Nanobody design against phthalate dioxygenase reductase

The target is phthalate dioxygenase reductase from Actinomycetes, possibly a single domain: MSSTKPETTGNGTGNKPFSVYLALSEKEYEVPADKSILKVLEEAGESVISSCQEGTCGTCETPVLSGTVDHRCRVLDDEEREANDTMMICVSRACGNRLELDM

The starting nanobody, numbered sequentially like the target: QVQLVESGGRLVQTGGSLRLSCAASGDIDSIFQEGWFRQAPGKEREFVAAISWKYDRPYYADSVAGRFTISRDNAKNTVALQMNSLKPEDTAIYYCAARSSGYYLPYYHYWGQGTQVTVSS

Computed backbone of the complex, before any changes:
């Protein structure tokens, strides 16, 4: 129905929708609660490489320019997560409504 | 313009060990992540291991986790892959690859020529 309002309701997994801005591409995408950033980018025709899609292989690691990451990966330690300067786009999400990525 | 040169590939027996090395030169200051991929005949190239430059955080494909170790030597601009407990299915050409920051998507933009690893039974 409304494409002008973000969905704030999660899908029962604790996920909520957010937007991601790709700063180098100057494109913005909506990430629904039931899809990862990586999946959204693949479906939009962006060329991405991912091996495991489970946050363990590092191929989806992406520098973060702004926004607070909700880290879901198992490879970053507490200090790396708190630095908030990189994320695994195959599994991790946003704490707020928006992330800006170095992409 | 980053140049990557692999070395160390050879024939080894099942259960053996081998160390691959990748030397990087050129405009290396922009490198964000380096890794290893491999390609067996008739198959698509697959991810093996990677290491991020900022945190030296290694990442491994499930098929090699616990057997392979990736490491980086900043003083020599080299990345190494220590391969232990080798199996015939590890037989492939191994490629070193690098990603630079500031590219639009997470691509490996630079590739070496490859080094052959053959594991015999």
């Amino acid at each position: 129905m409304s494409s002008t309002k973000p969905e704030t309701t999660g899908n029962g997994t604790g996920n909520k929708p957010f937007s991601v801005y790709l700063a180098l591409s100057e494109k913005e995408y909506e990430v629904p609660a039931d899809k990862s950033i990586l999946k959204v980018l693949e479906e939009a025709g962006e060329s991405v490489i991912s091996s495991c899609q489970e946050g363990t292989c590092g191929t989806c690691e992406t520098p973060v320019l702004s926004g607070t990451v909700d880290h879901r990966c198992r490879v970053l330690d507490d200090e790396e997560r708190e630095a908030n300067d990189t994320m695994m786009i195959c599994v991790s999400r946003a704490c707020g409504n928006r992330l800006e990525l170095d992409m | 313009q980053v140049q990557l040169v692999e070395s160390g590939g050879r024939l080894v027996q099942t259960g053996g060990s081998l160390r691959l090395s990748c030397a990087a030169s050129g405009d290396i200051d922009s490198i964000f992540q380096e890794g290893w991929f491999r390609q067996a005949p008739g198959k698509e190239r697959e991810f093996v291991a990677a290491i991020s430059w900022k945190y030296d955080r290694p990442y491994y494909a499930d098929s090699v986790a616990g057997r392979f170790t990736i490491s980086r030597d900043n003083a020599k601009n080299t990345v190494a892959l220590q391969m232990n407990s080798l199996k015939p299915e590890d037989t492939a050409i191994y490629y070193c690859a690098a990603r630079s920051s500031g590219y639009y998507l997470p691509y490996y933009h630079y590739w070496g020529q490859g080094t052959q690893v053959t594991v015999s039974s």

All structures and binding outcomes here are computed predictions, not measurements.

1. Tyr55His, in the binder's CDR2, strengthens the modelled interaction. The starting nanobody has no reliable pose, whereas this mutant settles with His55 against target Glu80 and hydrogen-bonded to Asp85. Histidine's compact, polar ring plausibly suits these acids, though there are no earlier contacts to compare. The mutant becomes the template.

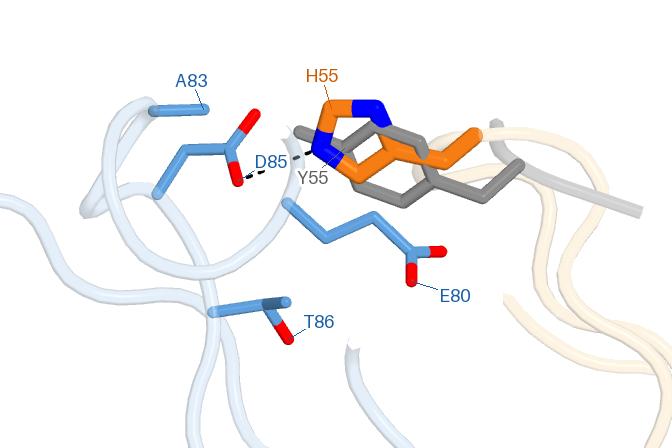
Tyr55His near target Glu80 and Asp85, with the old side chain gray, the new one orange and target residues blue. Here and below, any dashes link polar atoms that lie close in one sampled model; the text goes by what most predictions agree on, which may be fewer bonds.

2. Ser101Tyr, in CDR3, leaves the modelled interaction about level. Serine only grazes target Asp102, while tyrosine reaches Pro63. Binder Lys54 trades its packing on target Pro63 and Thr86 for a salt bridge with Asp85, so gains and losses may cancel. The template stays.

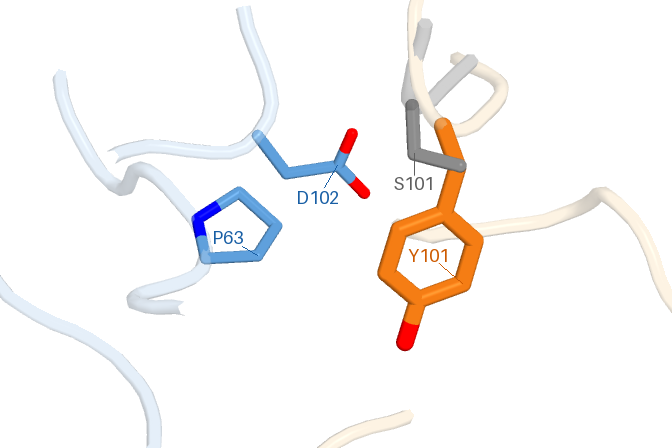
Ser101Tyr with target Pro63 and Asp102.

3. Gln33Met in CDR1, His55Tyr, and Leu105Gly and Pro106Leu in CDR3 together make little difference to the modelled interaction. Leu106 adds a backbone hydrogen bond to target Ser47 and extends its packing from Val48 to Cys60 and Ile89. However, Met33 gives up hydrogen bonds to target Gly58 and Glu61, Tyr55 loses the one to Asp85, and Gly105 hardly meets the target. These effects may offset each other, and none of the mutations is kept.

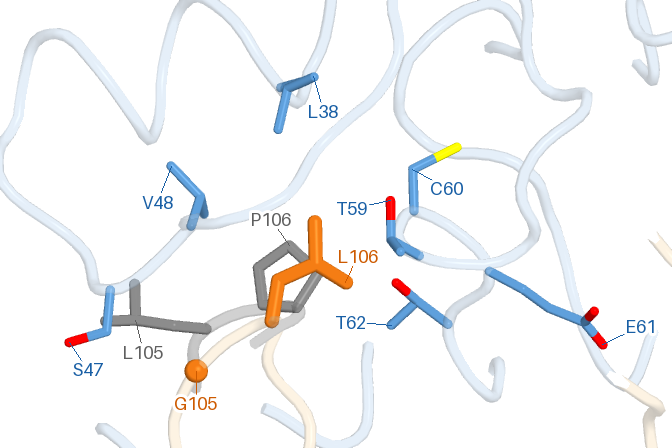
Pro106Leu and Leu105Gly near target Ser47, Val48 and Cys60.

4. With Ser52Lys in CDR2 and Tyr103Gln, Leu105Trp and Pro106Glu in CDR3, the modelled interaction gets much weaker. No dependable pose remains. In the template, Ser52 hydrogen-bonds to target Glu61, Leu105 rests on Ser47 and Pro106 on Val48. Burying glutamate beside that valine could be costly, but no single mutation can be blamed.

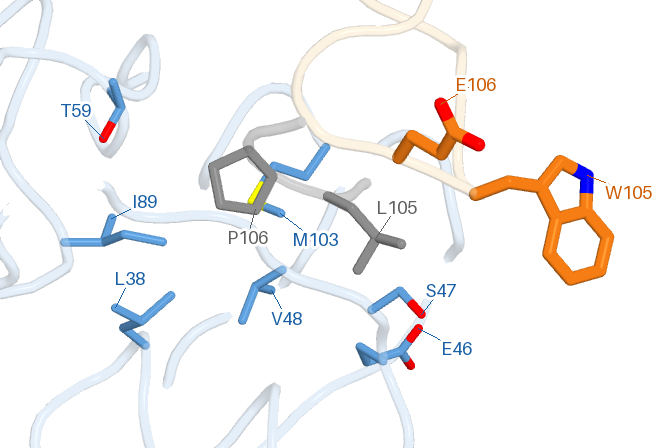
Pro106Glu and Leu105Trp overlaid on the template's pose, near target Ser47 and Val48.

5. Ser52Arg, Ser101Tyr, Leu105Ser and Pro106Leu make the modelled interaction much stronger. Where serine offered a hydrogen bond to target Glu61, Arg52 forms salt bridges with Glu61 and Glu80. Leu106, which has the backbone NH that proline lacks, hydrogen-bonds to the backbone of target Ser47 and packs against Val48, Thr62 and Met103. Tyr101 lies on target Pro63, and Ser105 only brushes Ser47. Binder Gly102 also gains a backbone hydrogen bond to target Asp102. This comparison cannot divide the credit, and all four mutations enter the template.

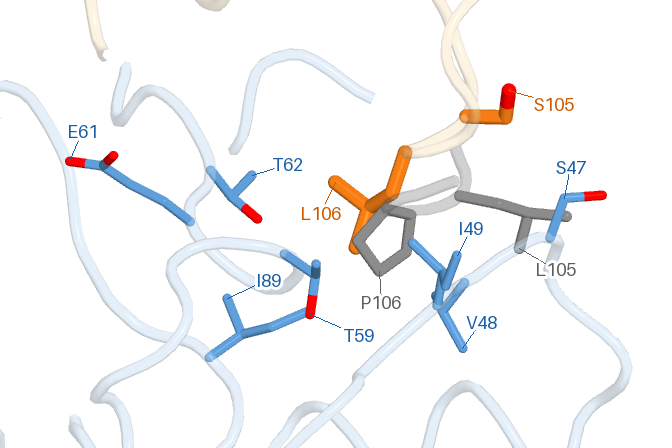
Pro106Leu and Leu105Ser near target Ser47, Val48 and Thr62.

6. Phe32Tyr, in CDR1, weakens the modelled interaction. Phenylalanine lies across target Glu61, Thr62 and Pro63. Tyrosine adds hydrogen bonds to Glu61 and Thr86 but leaves Thr62. The new bonds may not repay the cost of stripping water from a hydroxyl and disturbing the packing, and Phe32 stays.

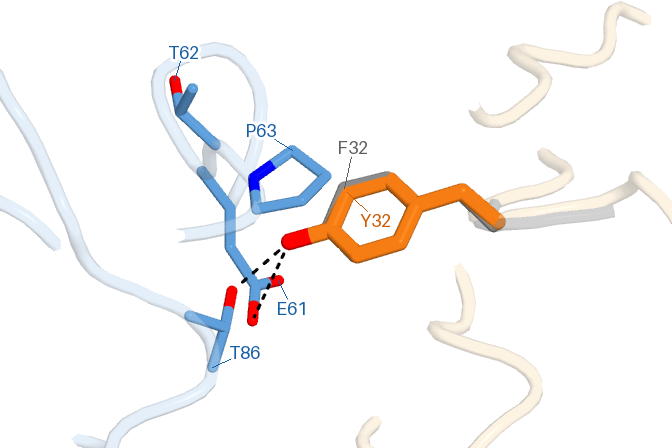
Phe32Tyr with target Glu61, Thr62, Pro63 and Thr86.

7. Combining Phe32Asp with the CDR3 mutations Arg99Ile, Tyr101Lys and Tyr107Phe gives a far weaker modelled interaction. The mutant has no convincing pose. It removes both rings that rest on target Pro63, puts an acid near Glu61, and discards the arginine that hydrogen-bonds to the Glu61 backbone. It also alters the ring lying on target Ser47 and Ile49. Any of these could contribute.

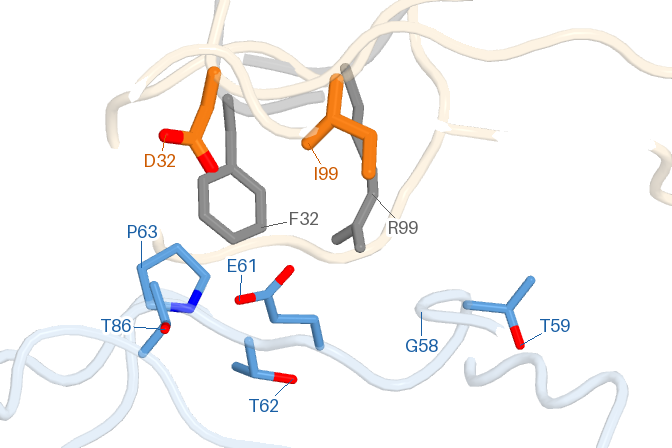
Phe32Asp and Arg99Ile overlaid on the template's pose, near target Glu61 and Pro63.

8. Gly102Thr, in CDR3, sharply weakens the modelled interaction. The template's glycine hydrogen-bonds through its backbone to target Asp102, but with threonine the binder has no trustworthy placement. The loop probably needs the close approach or unusual backbone angles that glycine allows.

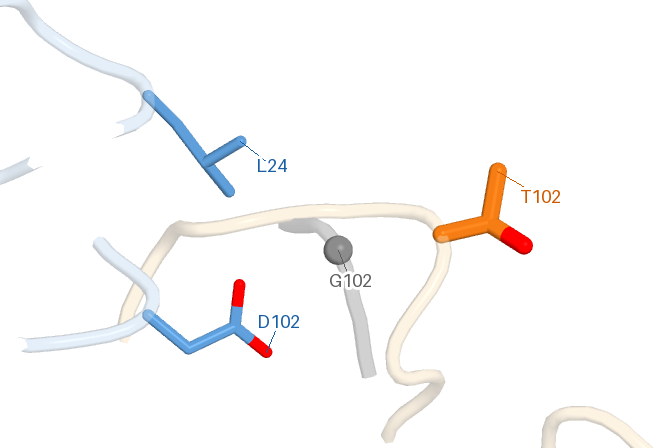
Gly102Thr overlaid on the template's pose, beside target Leu24 and Asp102.

9. Under Gly102Ile, the modelled interaction is likewise much weaker. The pose is lost again, and with it the bond to target Asp102. Since polar and nonpolar branched side chains fare alike, the likely obstacle is bulk or backbone shape. Gly102 stays.

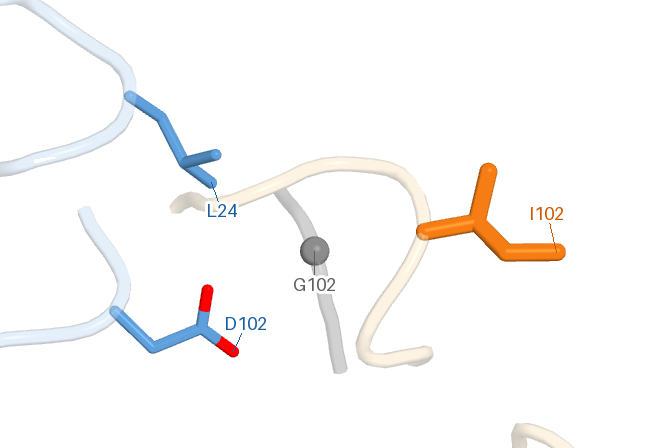
Gly102Ile overlaid on the template's pose, beside target Leu24 and Asp102.

10. Phe32His, Arg57Lys in CDR2, Gly102Leu and Leu106Tyr together weaken the modelled interaction greatly. Tyr106 spreads onto target Ile49, Cys60 and Ile89, although its backbone no longer bonds to Ser47. His32 retains target Glu61 but leaves Thr62 and Pro63, and Leu102 makes no lasting contact. Lys57 loses arginine's salt bridges with target Asp77 and Glu80 and its hydrogen bond to the Val75 backbone. Broader packing at one position apparently cannot cover the losses elsewhere.

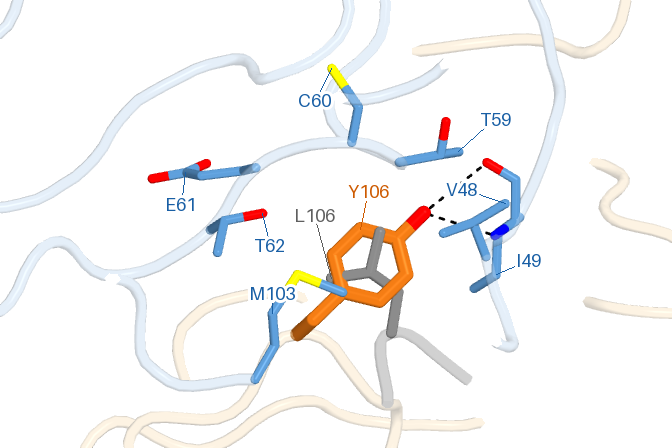
Leu106Tyr among target Val48, Ile49, Cys60, Thr62 and Met103.

11. His55Arg yields a weaker modelled interaction. In the current template His55 no longer touches the target steadily, whereas arginine forms a salt bridge with target Asp77 and packs on Glu80. Meanwhile, binder Lys54 loses its salt bridge with target Asp85, and binder Tyr59 its packing on Glu61. Another positive charge may simply displace neighbours that already serve these acids, so His55 remains.

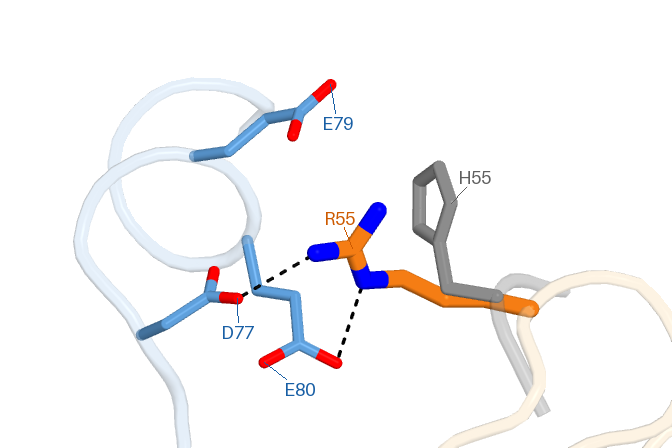
His55Arg with target Asp77, Glu79 and Glu80.

12. Tyr101Trp leaves the modelled interaction far weaker. Tyrosine rests on target Pro63, but tryptophan gives no reliable pose. Serine was tolerated here in an earlier template, which suggests that the larger ring does not fit, rather than that tyrosine is indispensable.

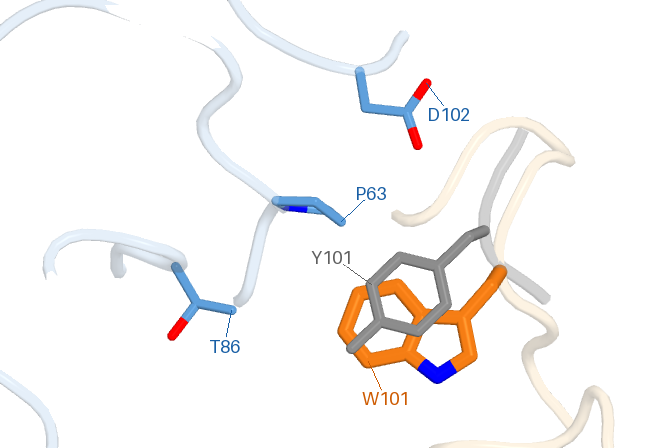
Tyr101Trp overlaid on the template's pose, near target Pro63, Thr86 and Asp102.

13. With Arg52Glu, His55Tyr, Tyr101Ser and Ser105Leu, the modelled interaction weakens substantially. Glu52 replaces the salt bridges to target Glu61 and Glu80 with a negative charge close to Glu61. Binder Arg57 shifts from target Asp77 toward Glu61. Tyr55 hydrogen-bonds to target Asp85, but Ser101 and Leu105 make no steady contact. Charge repulsion is a likely cause, though this mutant does not isolate it.

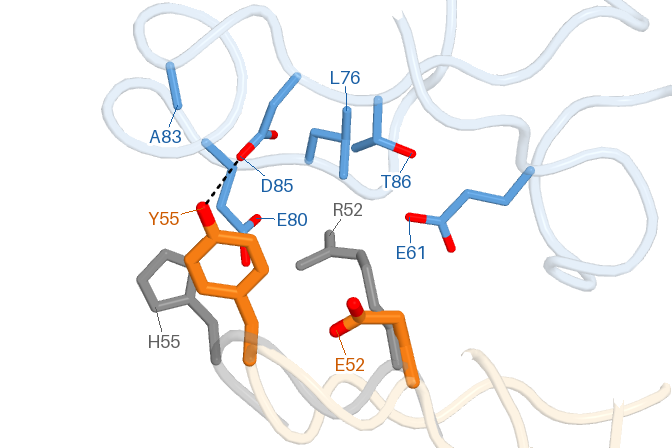
Arg52Glu and His55Tyr near target Glu61, Glu80 and Asp85.

14. Arg99Asp alone produces a much weaker modelled interaction. Arginine hydrogen-bonds to the backbone of target Glu61, and without it no dependable pose is found. Aspartate is shorter, cannot donate that bond, and brings negative charge toward an acidic surface, all of which probably matter.

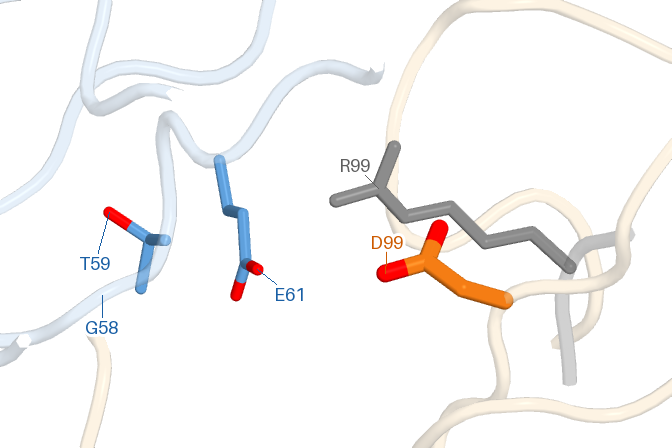
Arg99Asp overlaid on the template's pose, near target Gly58, Thr59 and Glu61.

15. Tyr104Gln, in CDR3, makes the modelled interaction stronger. Tyrosine only skims target Leu24, Ser25 and Met103. Glutamine packs against Leu24 and Met103 and hydrogen-bonds to the Leu24 backbone. A slim, flexible amide seems to settle where the rigid ring could not, and Gln104 joins the template.

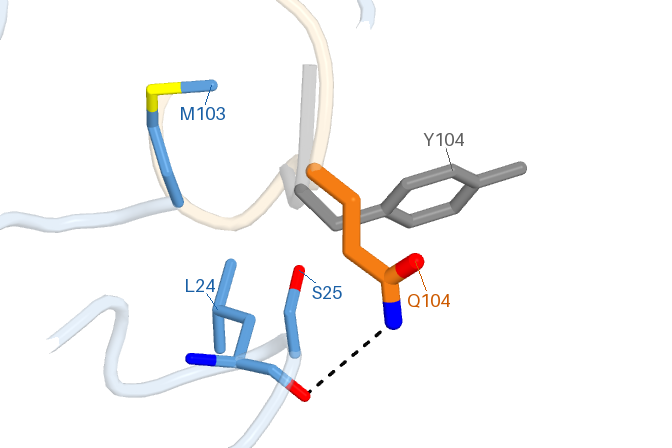
Tyr104Gln with target Leu24, Ser25 and Met103.

16. Arg52His markedly weakens the modelled interaction. Histidine still packs on target Glu61 and hydrogen-bonds to it, but the salt bridges with Glu61 and Glu80 disappear. Binder Phe32 and Tyr59 also stop packing on Glu61, and His55's renewed contacts with target Glu80 and Asp85 do not compensate. This single mutation suggests that arginine's reach and charge both count, and Arg52 stays.

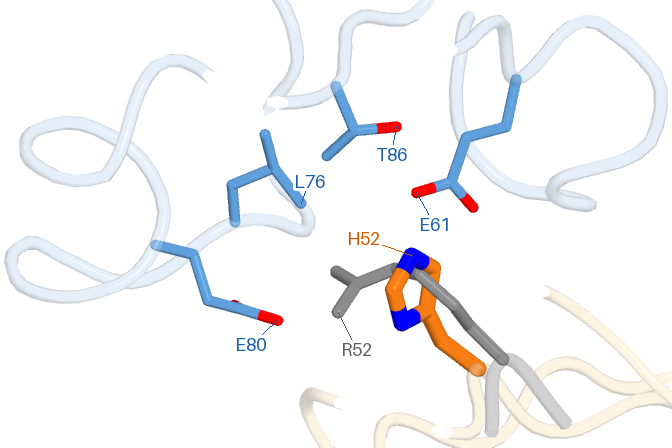
Arg52His with target Glu61, Leu76, Glu80 and Thr86.

The best design is mutant 15, which carries Ser52Arg, Tyr55His, Ser101Tyr, Tyr104Gln, Leu105Ser and Pro106Leu. It has a confident pose and a far stronger modelled interaction than the start.

Its sequence is: QVQLVESGGRLVQTGGSLRLSCAASGDIDSIFQEGWFRQAPGKEREFVAAIRWKHDRPYYADSVAGRFTISRDNAKNTVALQMNSLKPEDTAIYYCAARSYGYQSLYYHYWGQGTQVTVSS

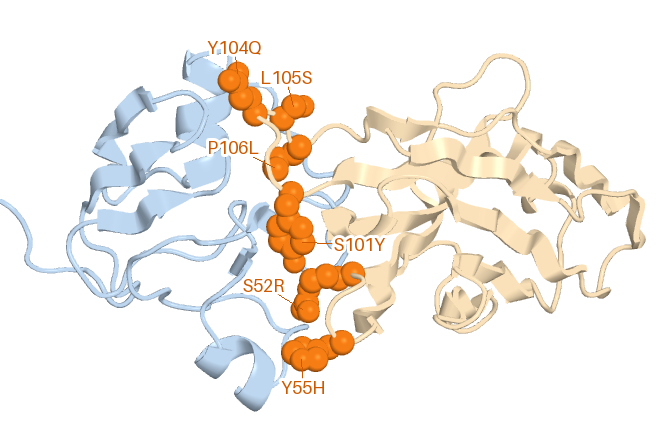
The final complex, with the target pale blue, the binder pale orange and side chains that differ from the start as orange spheres.

The predictions favor a binder that meets the target's acids with well-placed positive charges: Arg52 for Glu61 and Glu80, Arg57 for Asp77 and Glu80, and Lys54 for Asp85. They also favor hydrogen bonds to exposed target backbone, from Arg99 to Gly58, Thr59 and Glu61, from Gln33 to Gly58, and from Gln104 to Leu24.

Around these, the modelled interface relies on close packing. Binder Phe32 and Tyr101 cover target Pro63, while Leu106 lies among Val48, Cys60, Ile89 and Met103 and bonds to the Ser47 backbone. Binder Phe47, Tyr59 and Tyr107 add aromatic contacts, although their individual worth is untested.

The predictions argue against acids at binder positions 52 and 99, histidine at 52, anything larger than glycine at 102, tryptophan at 101, a hydroxyl on the ring at 32, and an extra arginine at 55. A new contact is expected to help most when it leaves its neighbours' contacts intact.